Student: The target is cell division protein ZapA from a Poribacteria bacterium: MDKKSIKVEIYGAQYTLRASDEDEMKVRKVAQLVDRIMKEIKSRTGYDSPANLAILAALNIADQLYDSQEQFEKIARRLIDNLDRVLTTTS

The starting nanobody is: DVQLQASGGGSVQAGGSLRLSCVASQNIYRFLSLGWYRQVPGSQRERVALIGIGKITYAGSVEGRFTISRDNAKNSIYLQMNNLKPEDSAVYYCRALDLGIYWGQGTQVTVSS

Tutor: Every structure and binding outcome here is a computed prediction, not a measurement.

Student: Numbering sequentially along each chain, true or false: the nanobody mutations Tyr29Gly + Asp98Asn change binding very little.

Tutor: True, as predicted, so the starting design remains the incumbent, our best so far. Tyr29 in CDR1 rests against the target's Arg44, which glycine only grazes, so that packing seems dispensable. Neither side chain at CDR3 position 98 makes a steady contact.

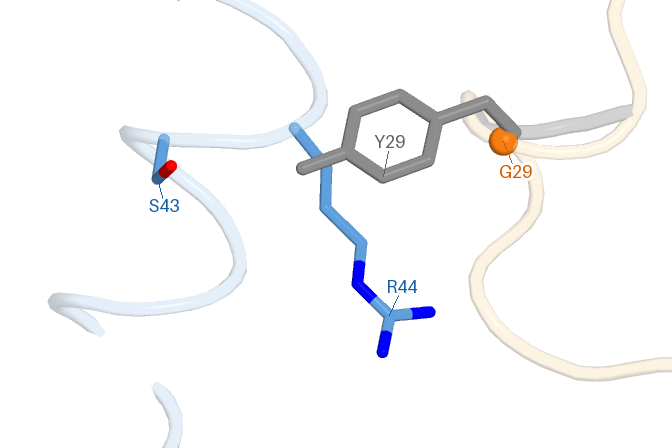
Tyr29Gly near the target's Ser43 and Arg44, with the old side chain gray, the new one orange and target residues blue. The close-ups each come from a single predicted structure, whose polar contacts are dashed; the description keeps to bonds found in a majority of the models.

Student: Would you expect Phe31Leu + Asp98Gly to help the nanobody engage the target?

Tutor: No, predicted engagement is about the same, and the incumbent stays. Phenylalanine and leucine at CDR1 position 31 both just brush the target's Arg44, and position 98 again has no lasting partner.

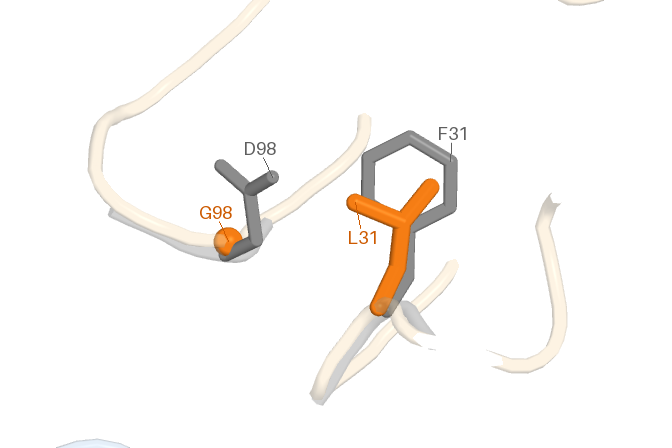
Phe31Leu + Asp98Gly, with no target residue close enough to draw.

Student: Can you tell me whether Gly54Tyr + Leu99Gly damages the interface?

Tutor: It is predicted to benefit binding, and this candidate becomes the incumbent. In CDR2, Gly54 has no steady contact, whereas tyrosine lies against the target's Leu33, Ile37, Ile61 and Gln64. Covering that largely hydrophobic patch with a ring is a plausible gain, though the paired mutations share the credit. Position 99 in CDR3 only skims the target before and after. The nanobody's Leu32, Lys55 and Thr57 also gain hydrogen bonds, while Ile53 loses one.

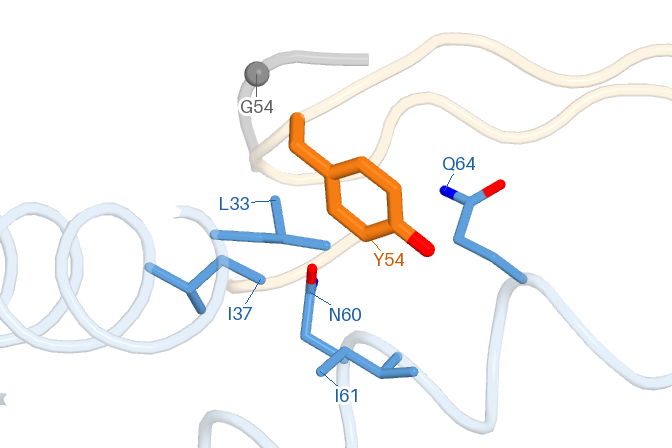
Gly54Tyr among the target's Leu33, Ile37, Asn60, Ile61 and Gln64.

Student: Evaluate Arg30Trp + Gly52Tyr: better binder, worse binder, or equivalent?

Tutor: A far worse binder in the prediction, so both are dropped. The model cannot place this candidate reliably, leaving no new contacts to read. Arg30 in CDR1 grazes the target's Arg44 and Thr45, and Gly52 in CDR2 sits near its Asn60 and Gln64. Either large ring might be too bulky.

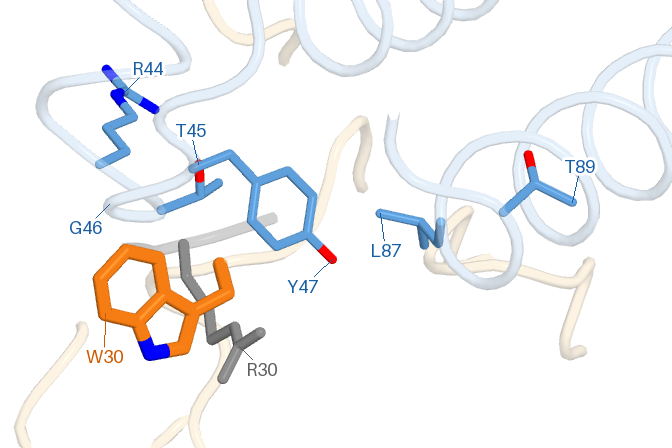
Arg30Trp near the target's Arg44, Thr45 and Tyr47.

Student: Should Gly52Asn + Leu97Ile go into the affinity-maturation round?

Tutor: Yes, the pair is predicted to boost binding and gives us a new incumbent. Asn52 nestles against the target's Asn60 and Gln64, hydrogen bonding to both and to the Asn60 backbone. An amide suits these neighbors because it can donate and accept hydrogen bonds. In CDR3, Ile97 keeps leucine's contact with the target's Phe72 but trades its charged Asp63 for hydrophobic Leu59. Either change could contribute.

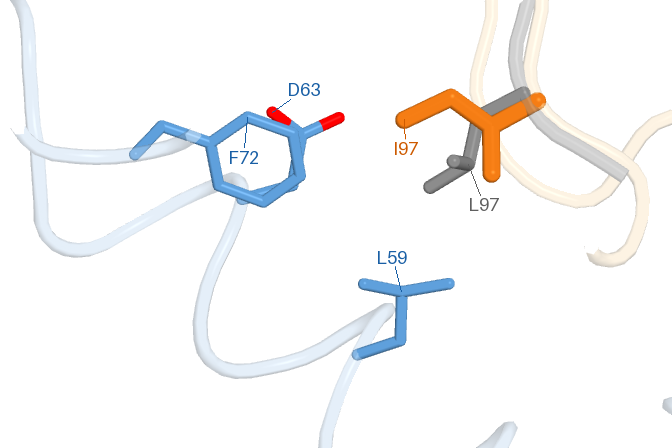
Leu97Ile beside the target's Leu59, Asp63 and Phe72.

Student: True or false: compared with the incumbent, Ser33Arg + Thr57Ser changes binding very little.

Tutor: False; predicted binding deteriorates sharply, with no dependable pose, and the incumbent stands. Ser33 in CDR1 hydrogen bonds to the target's Asp63, and Thr57 in CDR2 to its Gln64. Arginine might look attractive beside an aspartate, but may be too long for a spot that serine already reaches. This pair alone cannot assign blame.

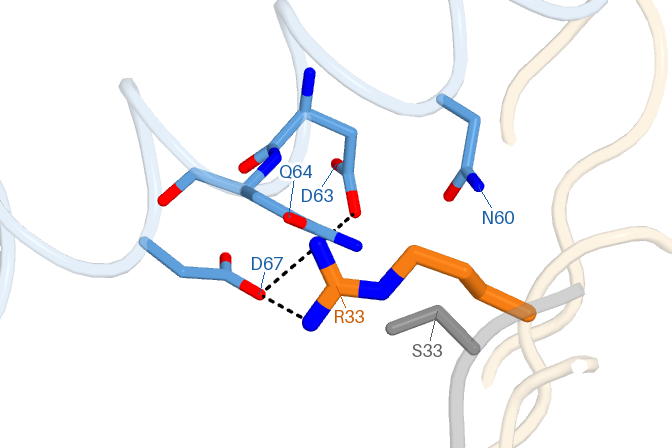
Ser33Arg near the target's Asn60, Asp63, Gln64 and Asp67.

Student: Would you expect Arg30Trp + Leu50Met to help engagement?

Tutor: No, it is expected to hinder engagement severely, so neither is kept. Leu50 in CDR2 lies against the target's Asp63 and Gln64, while Arg30 hardly reaches its Arg44. Without a trustworthy pose, the contacts cannot explain the loss. Trp30 appears in two collapses, which makes it suspect, but it never appears alone.

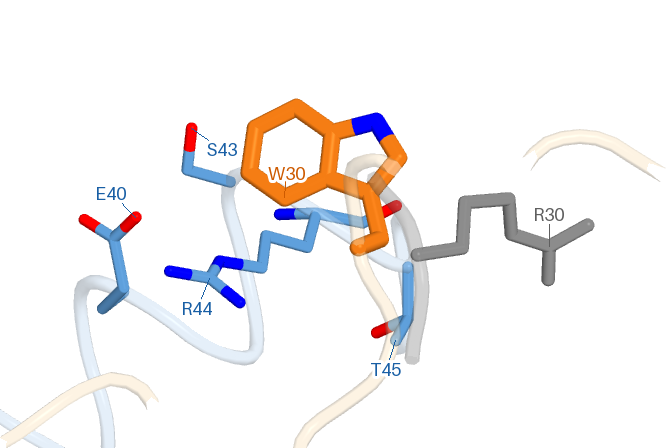
Arg30Trp laid onto the incumbent's pose, near the target's Glu40, Ser43, Arg44 and Thr45.

Student: Does Asn52Gly + Ile97Val damage the interface?

Tutor: No, predicted binding holds, and the incumbent is unchanged. Gly52 gives up the hydrogen bonds to the target's Asn60 and Gln64. Val97 keeps the target's Leu59 but loses Phe72, which the nanobody's Ile101 picks up. So the Asn52 network seems less essential than it looks, and the earlier gain may owe something to a beta-branched side chain at 97.

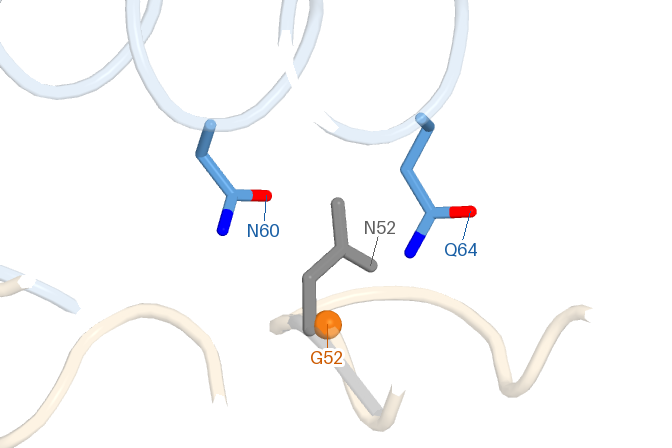
Asn52Gly beside the target's Asn60 and Gln64.

Student: Is Tyr29Phe + Gly99Arg better, worse, or equivalent?

Tutor: Equivalent in the model, so we keep the incumbent. Phe29 leans on the target's Arg44 as tyrosine does, suggesting the hydroxyl is unnecessary. Arg99 reaches the target's Tyr47 and Leu83, where glycine makes only glancing contact, yet the added packing brings no evident advantage.

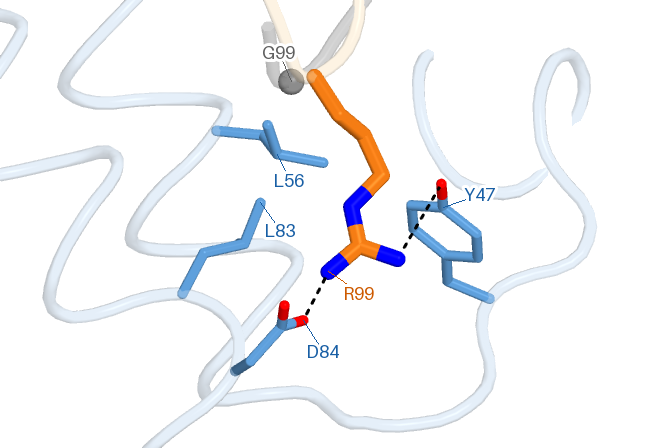
Gly99Arg near the target's Tyr47, Leu56, Leu83 and Asp84.

Student: Should Ile53Phe + Tyr54Arg go forward into maturation?

Tutor: No, it is predicted to undermine binding badly. In CDR2, Ile53 contacts the target's Ile37, Glu40, Ile41 and Asn60. Phenylalanine keeps these and adds Arg44, but loses the backbone hydrogen bond to Asn60. Arg54 abandons tyrosine's hydrophobic patch and comes close to the target's Arg44. Lost packing and repulsion between like charges are plausible causes.

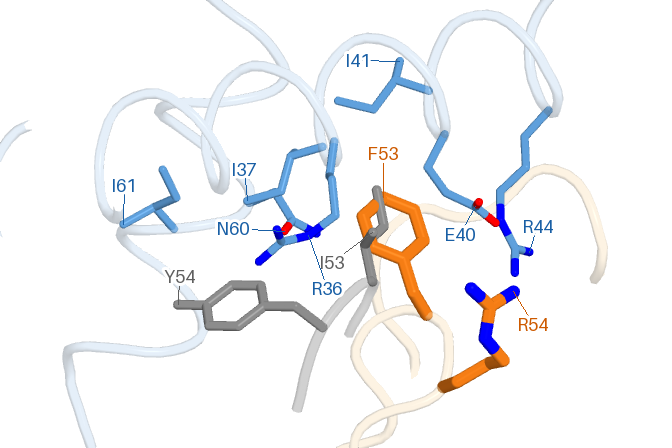
Ile53Phe + Tyr54Arg near the target's Ile37, Glu40, Ile41, Arg44 and Asn60.

Student: True or false: Thr57Ser + Gly100Asp leaves binding much as it is.

Tutor: False; predicted binding improves, making this the incumbent. Ser57 preserves threonine's hydrogen bond to the target's Gln64. In CDR3, Gly100 has no steady partner, but aspartate forms a salt bridge with the target's Arg85. That charge pairing is the likelier contributor, although it is not isolated, and the nanobody's Arg47 and Ile97 shed some contacts. Since Ser57 is tolerated here, Arg33 looks more responsible for the earlier collapse.

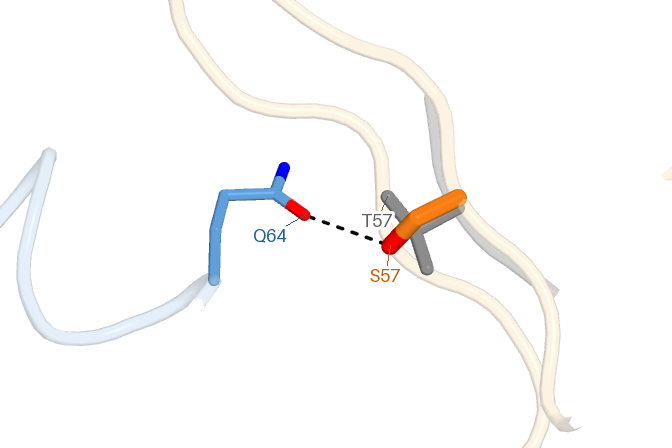
Thr57Ser beside the target's Gln64.

Student: Would you expect Ser33Arg + Gly99Ser to help?

Tutor: No, modelled engagement is much poorer, with no reliable pose, and both are discarded. In the incumbent, Ser33 hydrogen bonds to the target's Asp63, and the Gly99 backbone to its Arg85. A second large loss involving Arg33 strengthens the suspicion that this position needs something small.

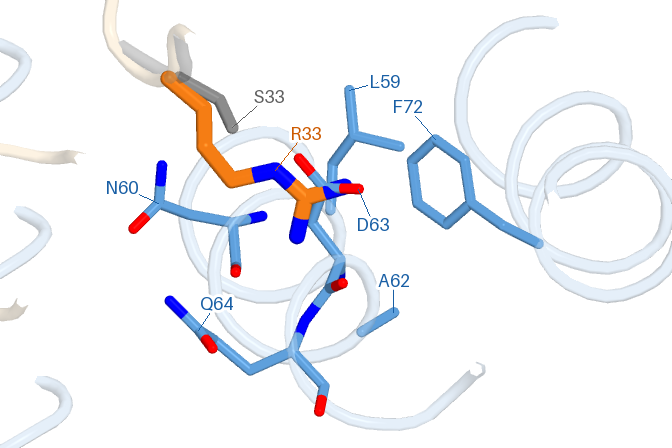
Ser33Arg laid onto the incumbent's pose, near the target's Leu59, Asn60, Asp63 and Phe72.

Student: Can you tell me whether Asn52Tyr + Tyr54Met harms the interface?

Tutor: Yes, predicted binding suffers greatly, so the incumbent remains. The pair replaces both the amide bonded to the target's Asn60 and Gln64 and the ring covering its hydrophobic patch. No convincing pose emerges. Both candidates carrying Tyr52 fare this way, while glycine and asparagine are accepted, hinting at limited room.

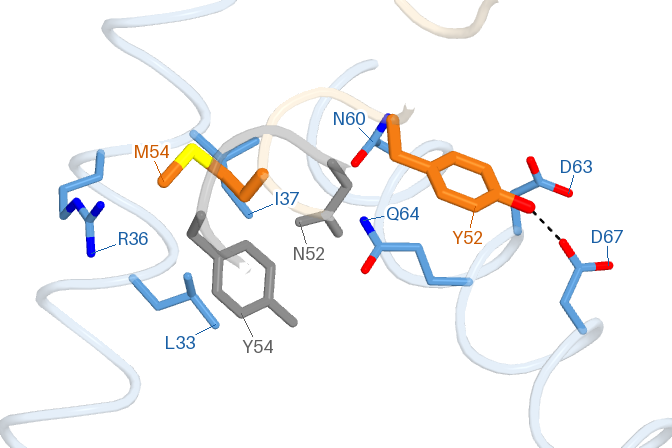
Asn52Tyr + Tyr54Met near the target's Leu33, Ile37, Asn60 and Gln64.

Student: Evaluate Tyr54Ile + Asp100Phe: better, worse, or equivalent?

Tutor: Much worse by prediction, and not carried forward. Ile54 still touches the target's Ile37, Ile61 and Gln64 and adds Asn60, but no longer reaches Leu33. Phe100 forfeits the salt bridge to the target's Arg85 and finds no replacement. The nanobody's Leu32 also loses its backbone hydrogen bond to Asn60. Hydrophobicity apparently cannot substitute for the right shape and charge.

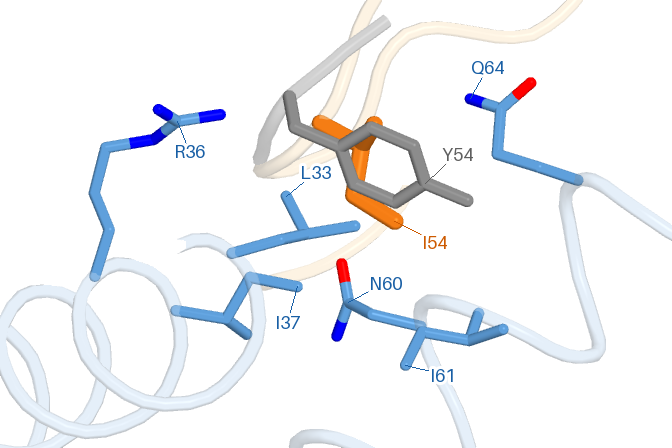
Tyr54Ile among the target's Leu33, Ile37, Asn60, Ile61 and Gln64.

Student: Does Tyr54His + Arg95Leu belong in the maturation round?

Tutor: No, it is expected to weaken binding drastically, and the model finds no settled pose. Arg95 in CDR3 makes a salt bridge with the target's Asp63 and a hydrogen bond to its Gln69, and leucine's side chain can do neither. Histidine offers a smaller, more polar ring for the patch that Tyr54 covers. Either could be costly.

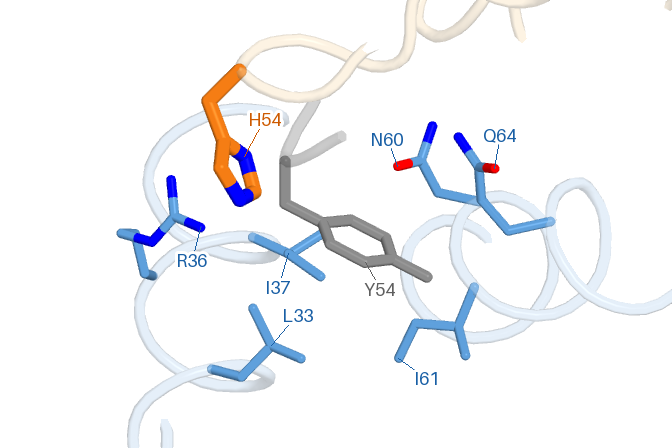
Tyr54His laid onto the incumbent's pose, near the target's Leu33, Ile37, Ile61 and Gln64.

Student: True or false: Leu50Gln + Gly99Ser makes little difference to binding.

Tutor: False; predicted binding declines, though less drastically, and the incumbent stays. Gln50 gains hydrogen bonds to the side chain and backbone of the target's Asp63 but loses leucine's packing against Gln64. Ser99 lacks glycine's backbone bond to the target's Arg85, while the nanobody's Asp100 gains a salt bridge with Arg77. New polar contacts may not repay the cost of stripping water from them.

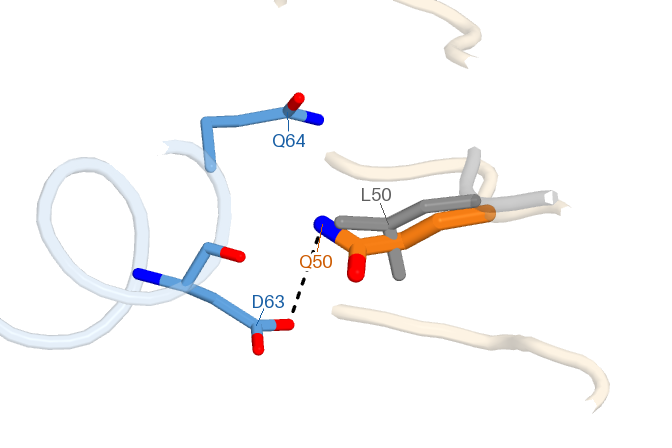
Leu50Gln beside the target's Asp63 and Gln64.

Student: Would you expect Leu50His + Ile53Glu to improve engagement?

Tutor: No, predicted engagement falls steeply, without a credible pose, so the pair is rejected. Both mutations replace hydrophobic packing residues with polar ones. If the incumbent's arrangement held, Glu53 would put a charge against the target's Ile37 and Ile41 and near its like-charged Glu40, which could well be unfavorable.

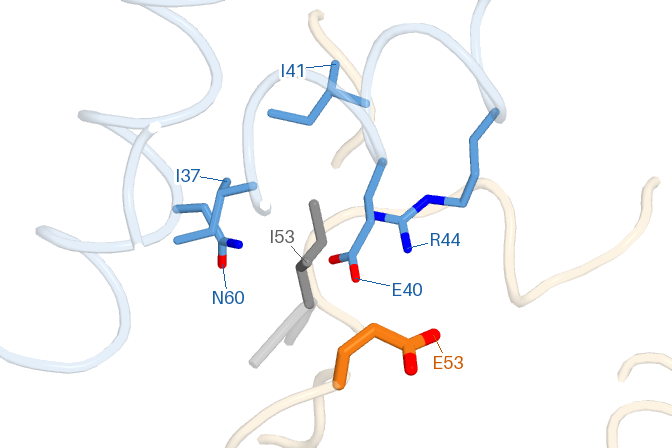
Ile53Glu near the target's Ile37, Glu40, Ile41, Arg44 and Asn60.

Student: Which design comes out best overall?

Tutor: The incumbent, carrying Gly52Asn + Gly54Tyr + Thr57Ser + Leu97Ile + Leu99Gly + Gly100Asp. It has a confidently modelled interface and is predicted to bind far better than the start: DVQLQASGGGSVQAGGSLRLSCVASQNIYRFLSLGWYRQVPGSQRERVALINIYKISYAGSVEGRFTISRDNAKNSIYLQMNNLKPEDSAVYYCRAIDGDIYWGQGTQVTVSS

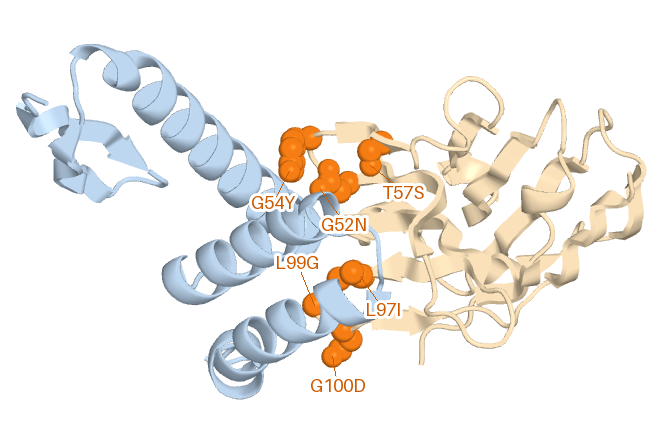
The final complex, with the target pale blue, the nanobody pale orange and side chains that differ from the start as orange spheres.

Student: What does this target want from a binder?

Tutor: The predictions favor hydrophobic cover from the nanobody's Ile53 and Tyr54 over the target's Leu33, Ile37, Ile41 and Ile61, with Leu32 packing alongside and Ile97 against Phe72. Around the target's Asn60, Asp63 and Gln64, they favor Leu50 for packing, small hydroxyl side chains at 33 and 57, and asparagine or glycine at 52. They also favor complementary charges: the nanobody's Arg95 with Asp63, its framework Arg47 with Asp67, and its Asp100, preceded by Gly99, with Arg85. Framework contacts with the target's Ser68, Gln69 and Glu70 persist but are never varied.

Nanobody positions 29, 31 and 98 seem tolerant. Bearing in mind that every mutation comes paired, the predictions argue against tryptophan at 30, bulk at 33 or 52, polar residues at 50 or 53, replacing Tyr54 or Arg95, and positive charge near the target's Arg44.